How does a binder grip a surface where charged and oily side chains sit side by side? The largely helical site on SdhE, an FAD assembly factor from Pseudomonadota, poses this problem: covering a nonpolar patch can also strip water from polar neighbours, which then need new hydrogen-bond partners.

Target sequence: MKIPAEQHINRVTWRARRGARELDGLLLPYARHLVSQQNSGDVSLFEELLEHPDPVLMDWFMGKSIPANPYLSALIRDILRFSRTSNSS

Starting nanobody: ELQLVESGGGLVQAGGSLTVSCAASGFPIHNYSTHWSRQAPGKERELVATILIAGGTYYADTVKGRFTISRDNAKNTLYLQMNSLKPEDTAMYYCARPKNYYLGADYWGQGTQVTVSG

Structure prediction before any mutation:
């Protein structure tokens, strides 16, 4: 029996894989962390972020523009911080 | 099992400072976004401050620059440092964590009362 949680985990990681090296390097580690902790509450905001096109996401991550939704703005900063923390060992 | 317990509230003079705490059990606090909300009598509950998984923070405009959200992962505890307190900050303060991916609900503590006299 395939467990729905495994399908859900694969779906979030699949949606985070954009095919661009810069975006994948930021989005995939964050997605994998949410999934590994079964963090169902935080996944919904992350999925909202993933609904935006790659050029918009890149502009946000590069600081060229800021999302109108302040929770998405905070999430962008958190993803960048997560990437730096993962590299700070 | 899963529990959030706020403490540290009390009576403080306007202009003063106070730290409230939220002890979490049943989950590692650093693996979830968490937030403080407050509710004054006769008013709706208001989001005050959020700390995200990697430590990114967000504050309501009414408290920005005066309040600081933080956590101590070793103690599994969320904090709210409140400076330059105003009578308008008088409220029951609640900590919260996201509950369910599909339902969008939060787990809440029972709250701790902060009263600012002034």
């Amino acid at each position: 029996m395939k467990i729905p949680a495994e399908q859900h985990i694969n779906r979030v990681t699949w949606r985070a894989r954009r095919g661009a090296r810069e975006l994948d390097g930021l989005l995939l580690p964050y997605a994998r962390h949410l999934v590994s902790q079964q963090n169902s509450g935080d996944v919904s905001l992350f999925e909202e972020l993933l609904e935006h096109p790659d050029p918009v996401l890149m502009d946000w991550f590069m600081g060229k523009s800021i999302p109108a939704n302040p929770y998405l703005s905070a999430l962008i900063r958190d993803i960048l911080r997560f990437s730096r923390t993962s590299n700070s060992s | 099992e899963l529990q959030l317990v706020e403490s540290g509230g009390g009576l403080v003079q306007a202009g003063g400072s106070l730290t409230v705490s939220c002890a979490a059990s049943g989950f590692p606090i650093h693996n979830y976004s968490t937030h403080w909300s407050r509710q004054a009598p006769g008013k709706e509950r208001e989001l005050v401050a959020t700390i995200l998984i990697a430590g990114g923070t967000y504050y309501a405009d009414t408290v920005k620059g005066r309040f600081t959200i933080s956590r101590d992962n070793a103690k599994n505890t969320l904090y709210l440092q409140m400076n330059s307190l105003k009578p308008e900050d008088t409220a029951m303060y609640y900590c919260a964590r996201p509950k369910n991916y599909y339902l969008g609900a939060d787990y809440w503590g029972q709250g701790t009362q902060v009263t600012v006299s002034g």

Every structure and binding outcome here is computed rather than measured. Each mutant is built on the best design so far, the parent, and all mutations are in the nanobody, whose binding loops are CDR1, CDR2 and CDR3.

Gly55 in CDR2 makes a backbone hydrogen bond to the target's Asp78. If you try G55R, what outcome for binding would you anticipate?

Prediction: A steep decline. The mutant has no reliable placement on SdhE. Arginine could in principle pair with aspartate, but the loop may need glycine's small size or unusual backbone angles.

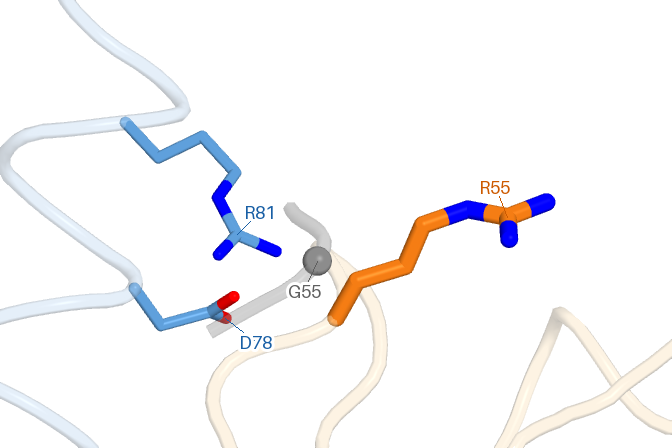
G55R near target Asp78 and Arg81, with the old side chain gray, the new one orange and target residues blue. Only one of the repeated predictions is pictured each time, with dashes for its possible hydrogen bonds; the text goes by what most predictions agree on, which may be fewer bonds.

Leu52 in CDR2 rests against the target's Ala74 and Asp78. Does L52F sacrifice predicted binding strength?

Prediction: No, strength improves, and this mutant becomes the parent. Phe52 keeps both contacts and also reaches target Leu45 and Leu75. The larger ring probably fills a nonpolar hollow between helices more completely.

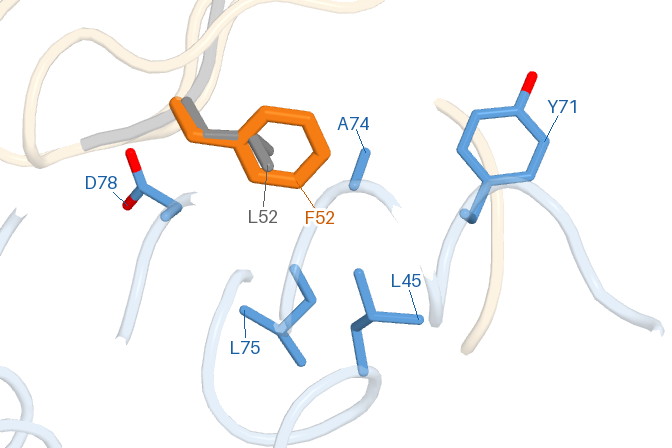
L52F among target Leu45, Tyr71, Ala74, Leu75 and Asp78.

F52Y adds a hydroxyl to the ring touching those two leucines. How does it stack up against the parent?

Prediction: Far behind, with no convincing bound arrangement. A likely cause is that the hydroxyl lacks room or a polar partner in this oily spot.

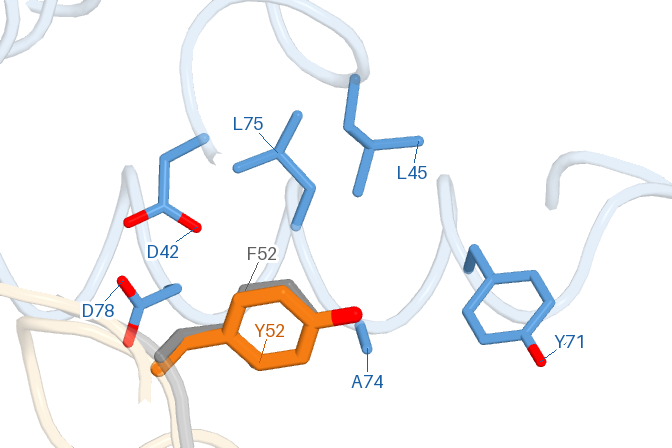
F52Y with target Asp42, Leu45, Ala74 and Leu75.

The backbone of Gly56 in CDR2 hydrogen-bonds to target Asp78. With G56K, would you expect a stronger or weaker binder?

Prediction: Much weaker. The complex becomes uncertain, perhaps because a long, positive side chain sits poorly near the target's Arg77 and Arg81.

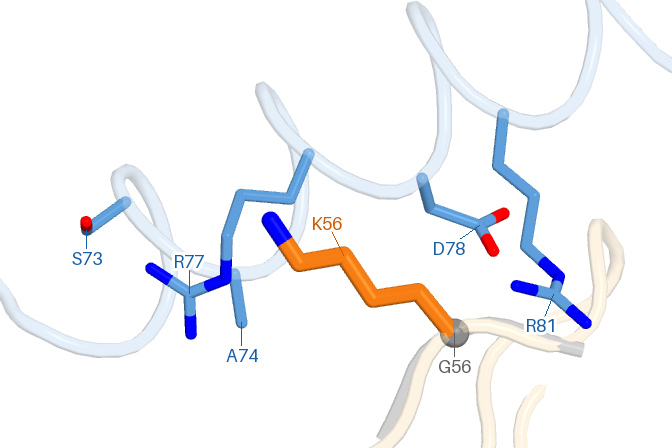
G56K overlaid on the parent complex, near target Arg77, Asp78 and Arg81.

Ile53 in CDR2 lightly brushes several target residues, including Tyr30, His33, Leu34 and Asp42. What would you anticipate from I53R?

Prediction: A large decline, with no dependable docking. Despite the acid nearby, this partly nonpolar recess may be unable to house a long, charged group.

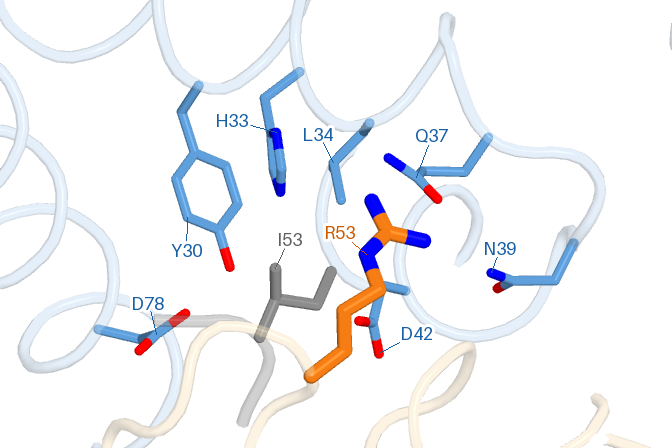
I53R amid target Tyr30, His33, Leu34 and Asp42.

Ala54 in CDR2 lies against target Arg81 and Phe82, and its backbone hydrogen-bonds to Asp78 and Arg81. Does A54N cost predicted affinity?

Prediction: Yes, a great deal. No clear binding mode emerges, which suggests that a larger, polar side chain crowds this close approach to the helix.

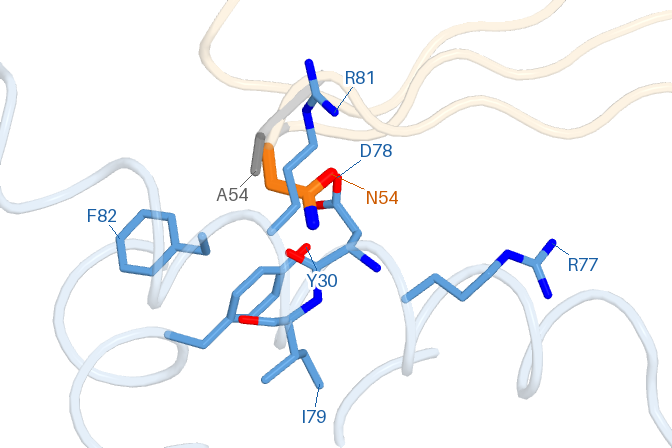
A54N superimposed on the parent complex, beside target Asp78, Arg81 and Phe82.

In CDR3, Tyr101 only grazes the target's Ser44. How does Y101W compare with the parent?

Prediction: Ahead of it, and the mutation is carried forward. Trp101 presses against target Leu45 and Tyr71 and makes a backbone hydrogen bond to Ser44. The binder's Tyr32 also gains a hydrogen bond to the backbone of target Gln37. The broader indole ring seems to cover nonpolar surface that tyrosine misses.

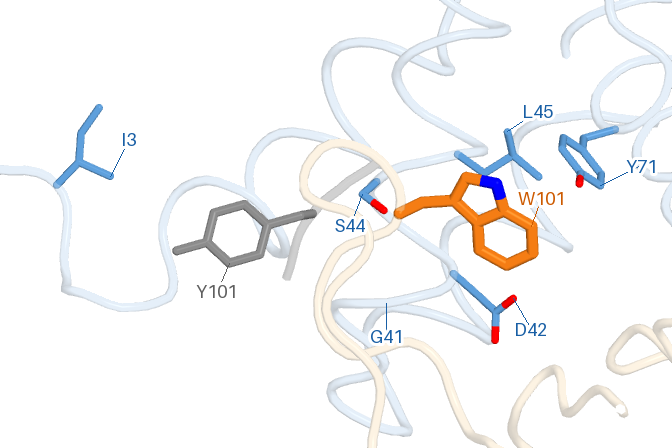
Y101W alongside target Ser44, Leu45 and Tyr71.

Binder Gly56 holds target Asp78 through its backbone, while Lys99 in CDR3 skims target Ser40 and Gly41. Would you expect G56S and K99L together to make a stronger or weaker binder?

Prediction: Stronger, and both join the parent. Ser56 keeps the backbone bond, adds hydrogen bonds to the side chain and backbone of target Asp78, and nestles against Arg77 and Asp78. Leu99 bonds through its backbone to target Ser40 and Gly41, while binder Ile53 loses its packing with target Tyr30. The added hydrogen bonds plausibly explain the gain, but neither mutation can take sole credit.

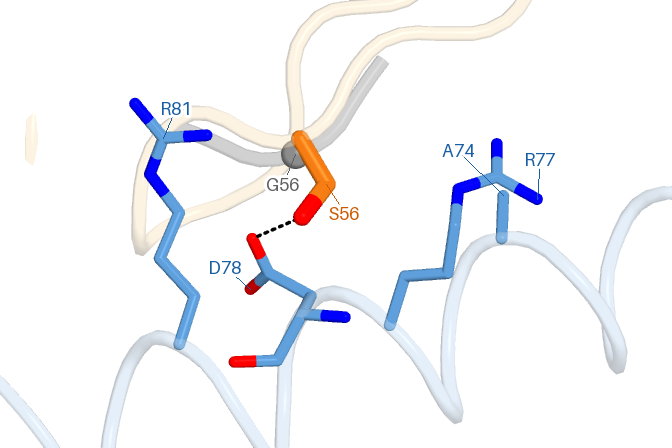
G56S next to target Ala74, Arg77, Asp78 and Arg81.

Pro98 in CDR3 makes only glancing contact with target Gly41. What do you expect from P98V?

Prediction: A decline. Valine touches the same residue just as lightly, so the contacts offer no explanation. Proline's rigidity may help shape the loop.

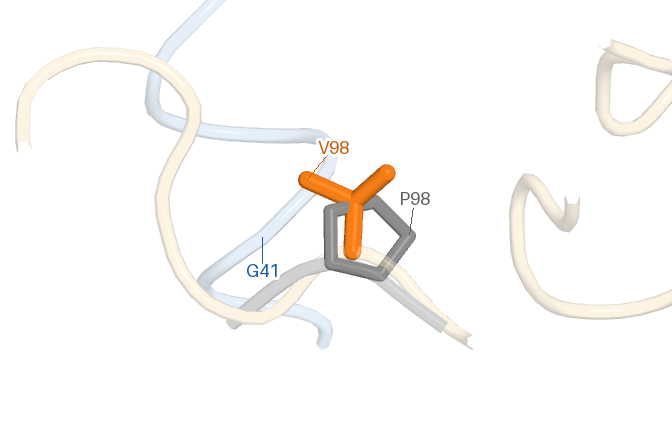
P98V beside target Gly41.

Binder Phe52 sits against target Leu45, Ala74, Leu75 and Asp78. Does F52T give up modelled binding strength?

Prediction: Yes, heavily. The nanobody finds no trustworthy fit, probably because threonine is too short and polar to replace the ring.

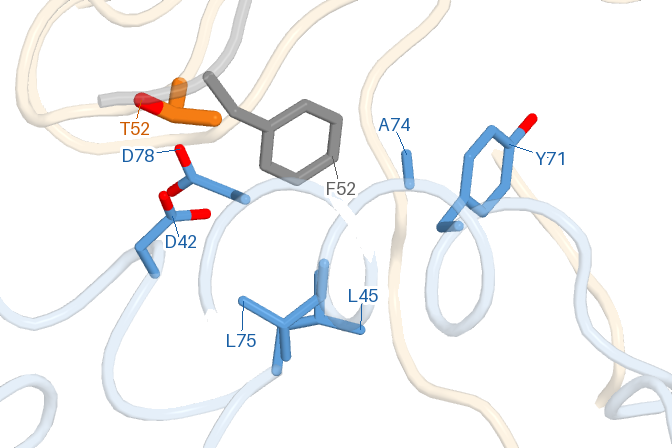
F52T facing target Leu45, Ala74, Leu75 and Asp78.

Binder Ile53 now packs against target His33 and Asp42, and binder Ser56 hydrogen-bonds to target Asp78. Where does a mutant with I53Y and S56A stand against the parent?

Prediction: Far behind. Tyr53 hydrogen-bonds to target His33 and contacts Phe82, but Ala56 lacks the hydroxyl bonds to Asp78. Binder Asn31 also loses its backbone bond to target Asn39, and binder Tyr102 its packing with target Glu48. Added bulk, the missing hydroxyl or both could be responsible.

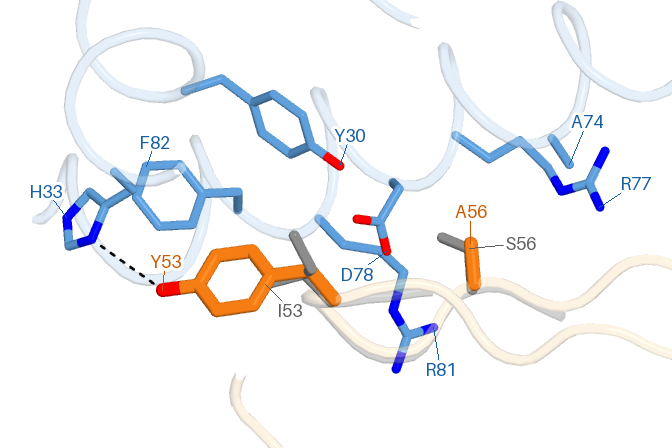
I53Y and S56A with target His33, Arg77, Asp78 and Phe82.

Binder Leu99 engages target Ser40 and Gly41 through its backbone. Is L99S likely to bind more strongly or more weakly?

Prediction: More weakly. Ser99 still bonds to both, but the nanobody shifts. Its Thr50 and Phe52 pick up target Tyr71, while its Trp101 loses hold of Ser44, Leu45 and Tyr71. Leucine may help indirectly, by positioning CDR3.

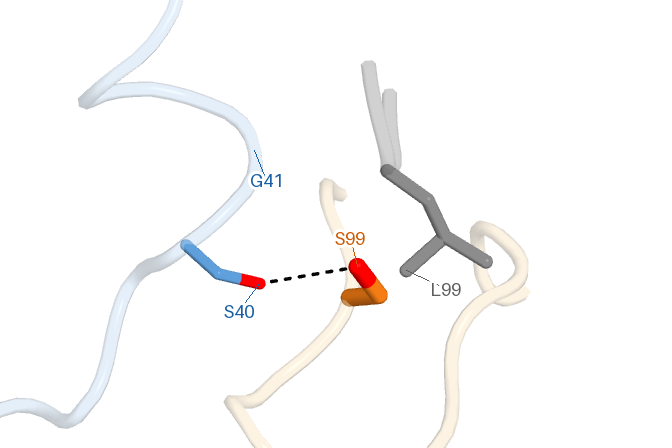
L99S near target Ser40 and Gly41.

Binder Ser56 grips target Asp78, while Tyr102 in CDR3 leans on target Leu45 and Glu48 and hydrogen-bonds to Glu48 and Asn69. What would you anticipate from S56N with Y102K?

Prediction: A decline. Asn56 trades the side-chain bonds to Asp78 for one to the backbone of target Ala74, and Lys102 merely grazes target Ser44. Binder Thr57 loses its backbone bond to target Arg77. Both sites give up interactions, so either may contribute.

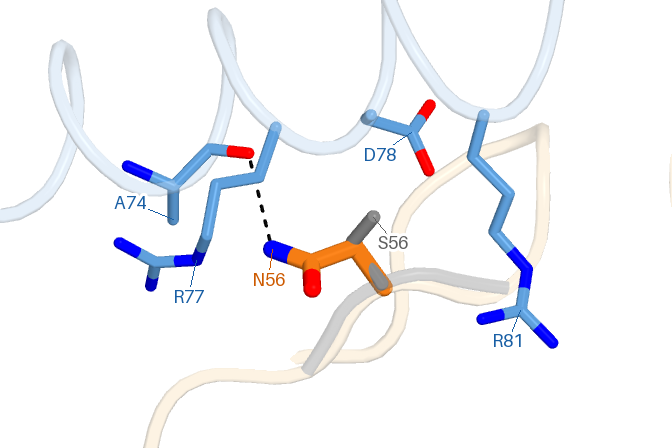
S56N among target Ala74, Arg77, Asp78 and Arg81.

Ser33 in CDR1 bonds to target Asp42 through both backbone and side chain, much as binder Ser56 does to target Asp78. Does combining S33K and S56R sacrifice predicted strength?

Prediction: Yes, severely, leaving no credible docked structure. These acids seem to suit short hydrogen-bonding partners better than long cations, though the two effects cannot be separated.

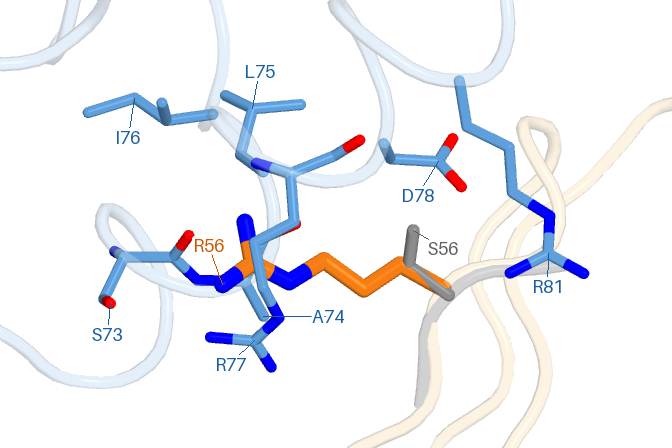
S56R laid over the parent complex, near target Ala74, Arg77, Asp78 and Arg81.

Ala105 in CDR3 has no consistent contact with SdhE. How does A105G fare against the parent?

Prediction: Roughly level, so the parent stays. Glycine makes no lasting contact either, and the methyl group appears to matter little.

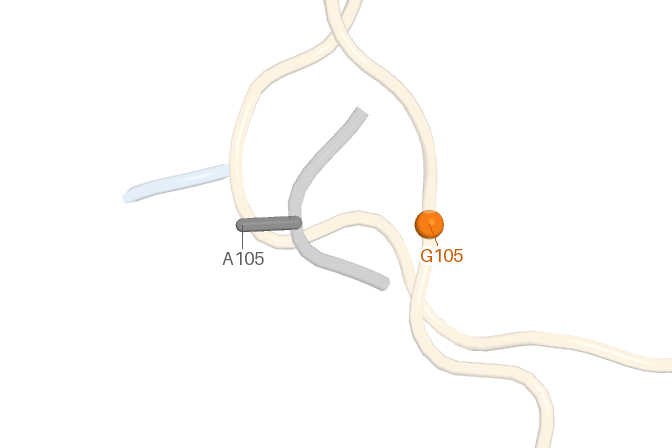
A105G with the parent overlaid on the mutant complex and no target residue close enough to draw.

Binder Ala54 is tucked against target Asp78, Arg81 and Phe82. Would you expect A54K to strengthen or weaken binding?

Prediction: Weaken it greatly. As with asparagine, the binder's placement becomes unreliable, consistent with a space that suits a small side chain.

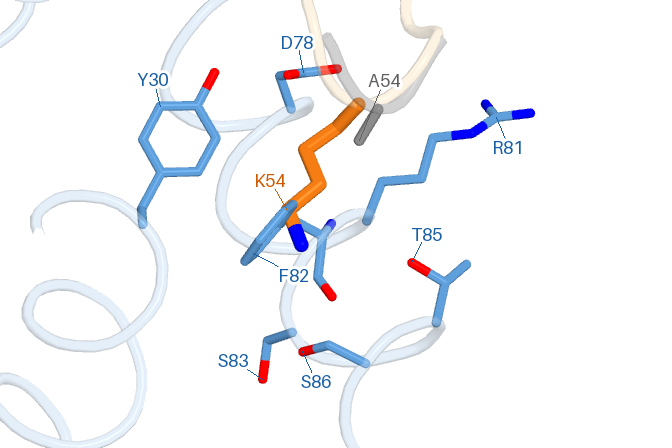
A54K overlaid on the parent complex, by target Tyr30, Asp78, Arg81 and Phe82.

Asn31 in CDR1 touches and hydrogen-bonds to target Gln37, and its backbone bonds to target Asn39. Does N31D cost computed binding strength?

Prediction: Yes, a lot. Asp31 still touches Gln37 but loses both bonds. In CDR3, Trp101 loses its bond to target Ser44 and Tyr102 lets go of target Glu48, although binder Thr50 and Phe52 gain contact with target Tyr71. Replacing an amide donor with a negative charge may unsettle the wider interface.

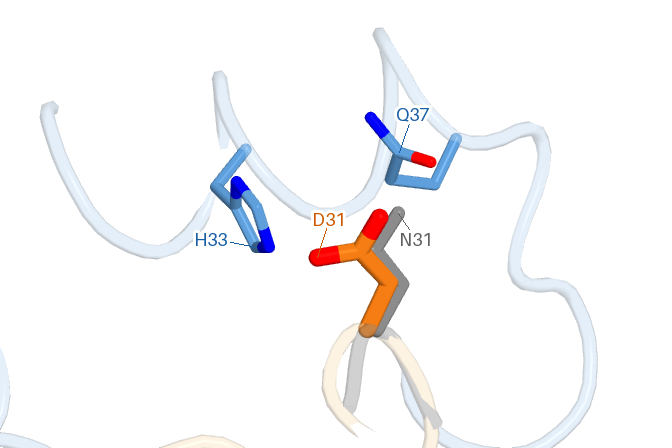
N31D beside target His33 and Gln37.

The best design carries L52F, G56S, K99L and Y101W. It is predicted to bind far better than the starting nanobody, with a confidently modelled interface.

Final sequence: ELQLVESGGGLVQAGGSLTVSCAASGFPIHNYSTHWSRQAPGKERELVATIFIAGSTYYADTVKGRFTISRDNAKNTLYLQMNSLKPEDTAMYYCARPLNWYLGADYWGQGTQVTVSG

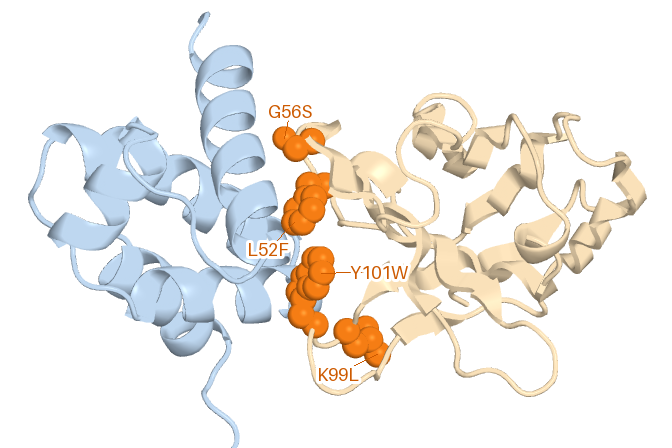
The final complex, with SdhE pale blue, the nanobody pale orange and the side chains that differ from the start as orange spheres.

Against SdhE, the predictions favor aromatic rings over the nonpolar patch formed by target Leu45, Tyr71, Ala74 and Leu75: phenylalanine at binder position 52 and tryptophan at 101, with Tyr102 reaching the polar rim. Around them they favor short, neutral hydrogen-bond donors, with binder Asn31, Ser33 and Ser56 meeting target Gln37, Asp42 and Asp78, respectively. CDR2 fares best with Ile53, Ala54 and Gly55 laying their backbone against target Asp78, and CDR3 with Pro98 and Leu99.

The changes to avoid are a hydroxyl-bearing residue at binder position 52, extra bulk at 54 and a negative charge at 31. Long positive side chains also fare poorly throughout binder positions 53 to 56, however inviting the target's aspartates look.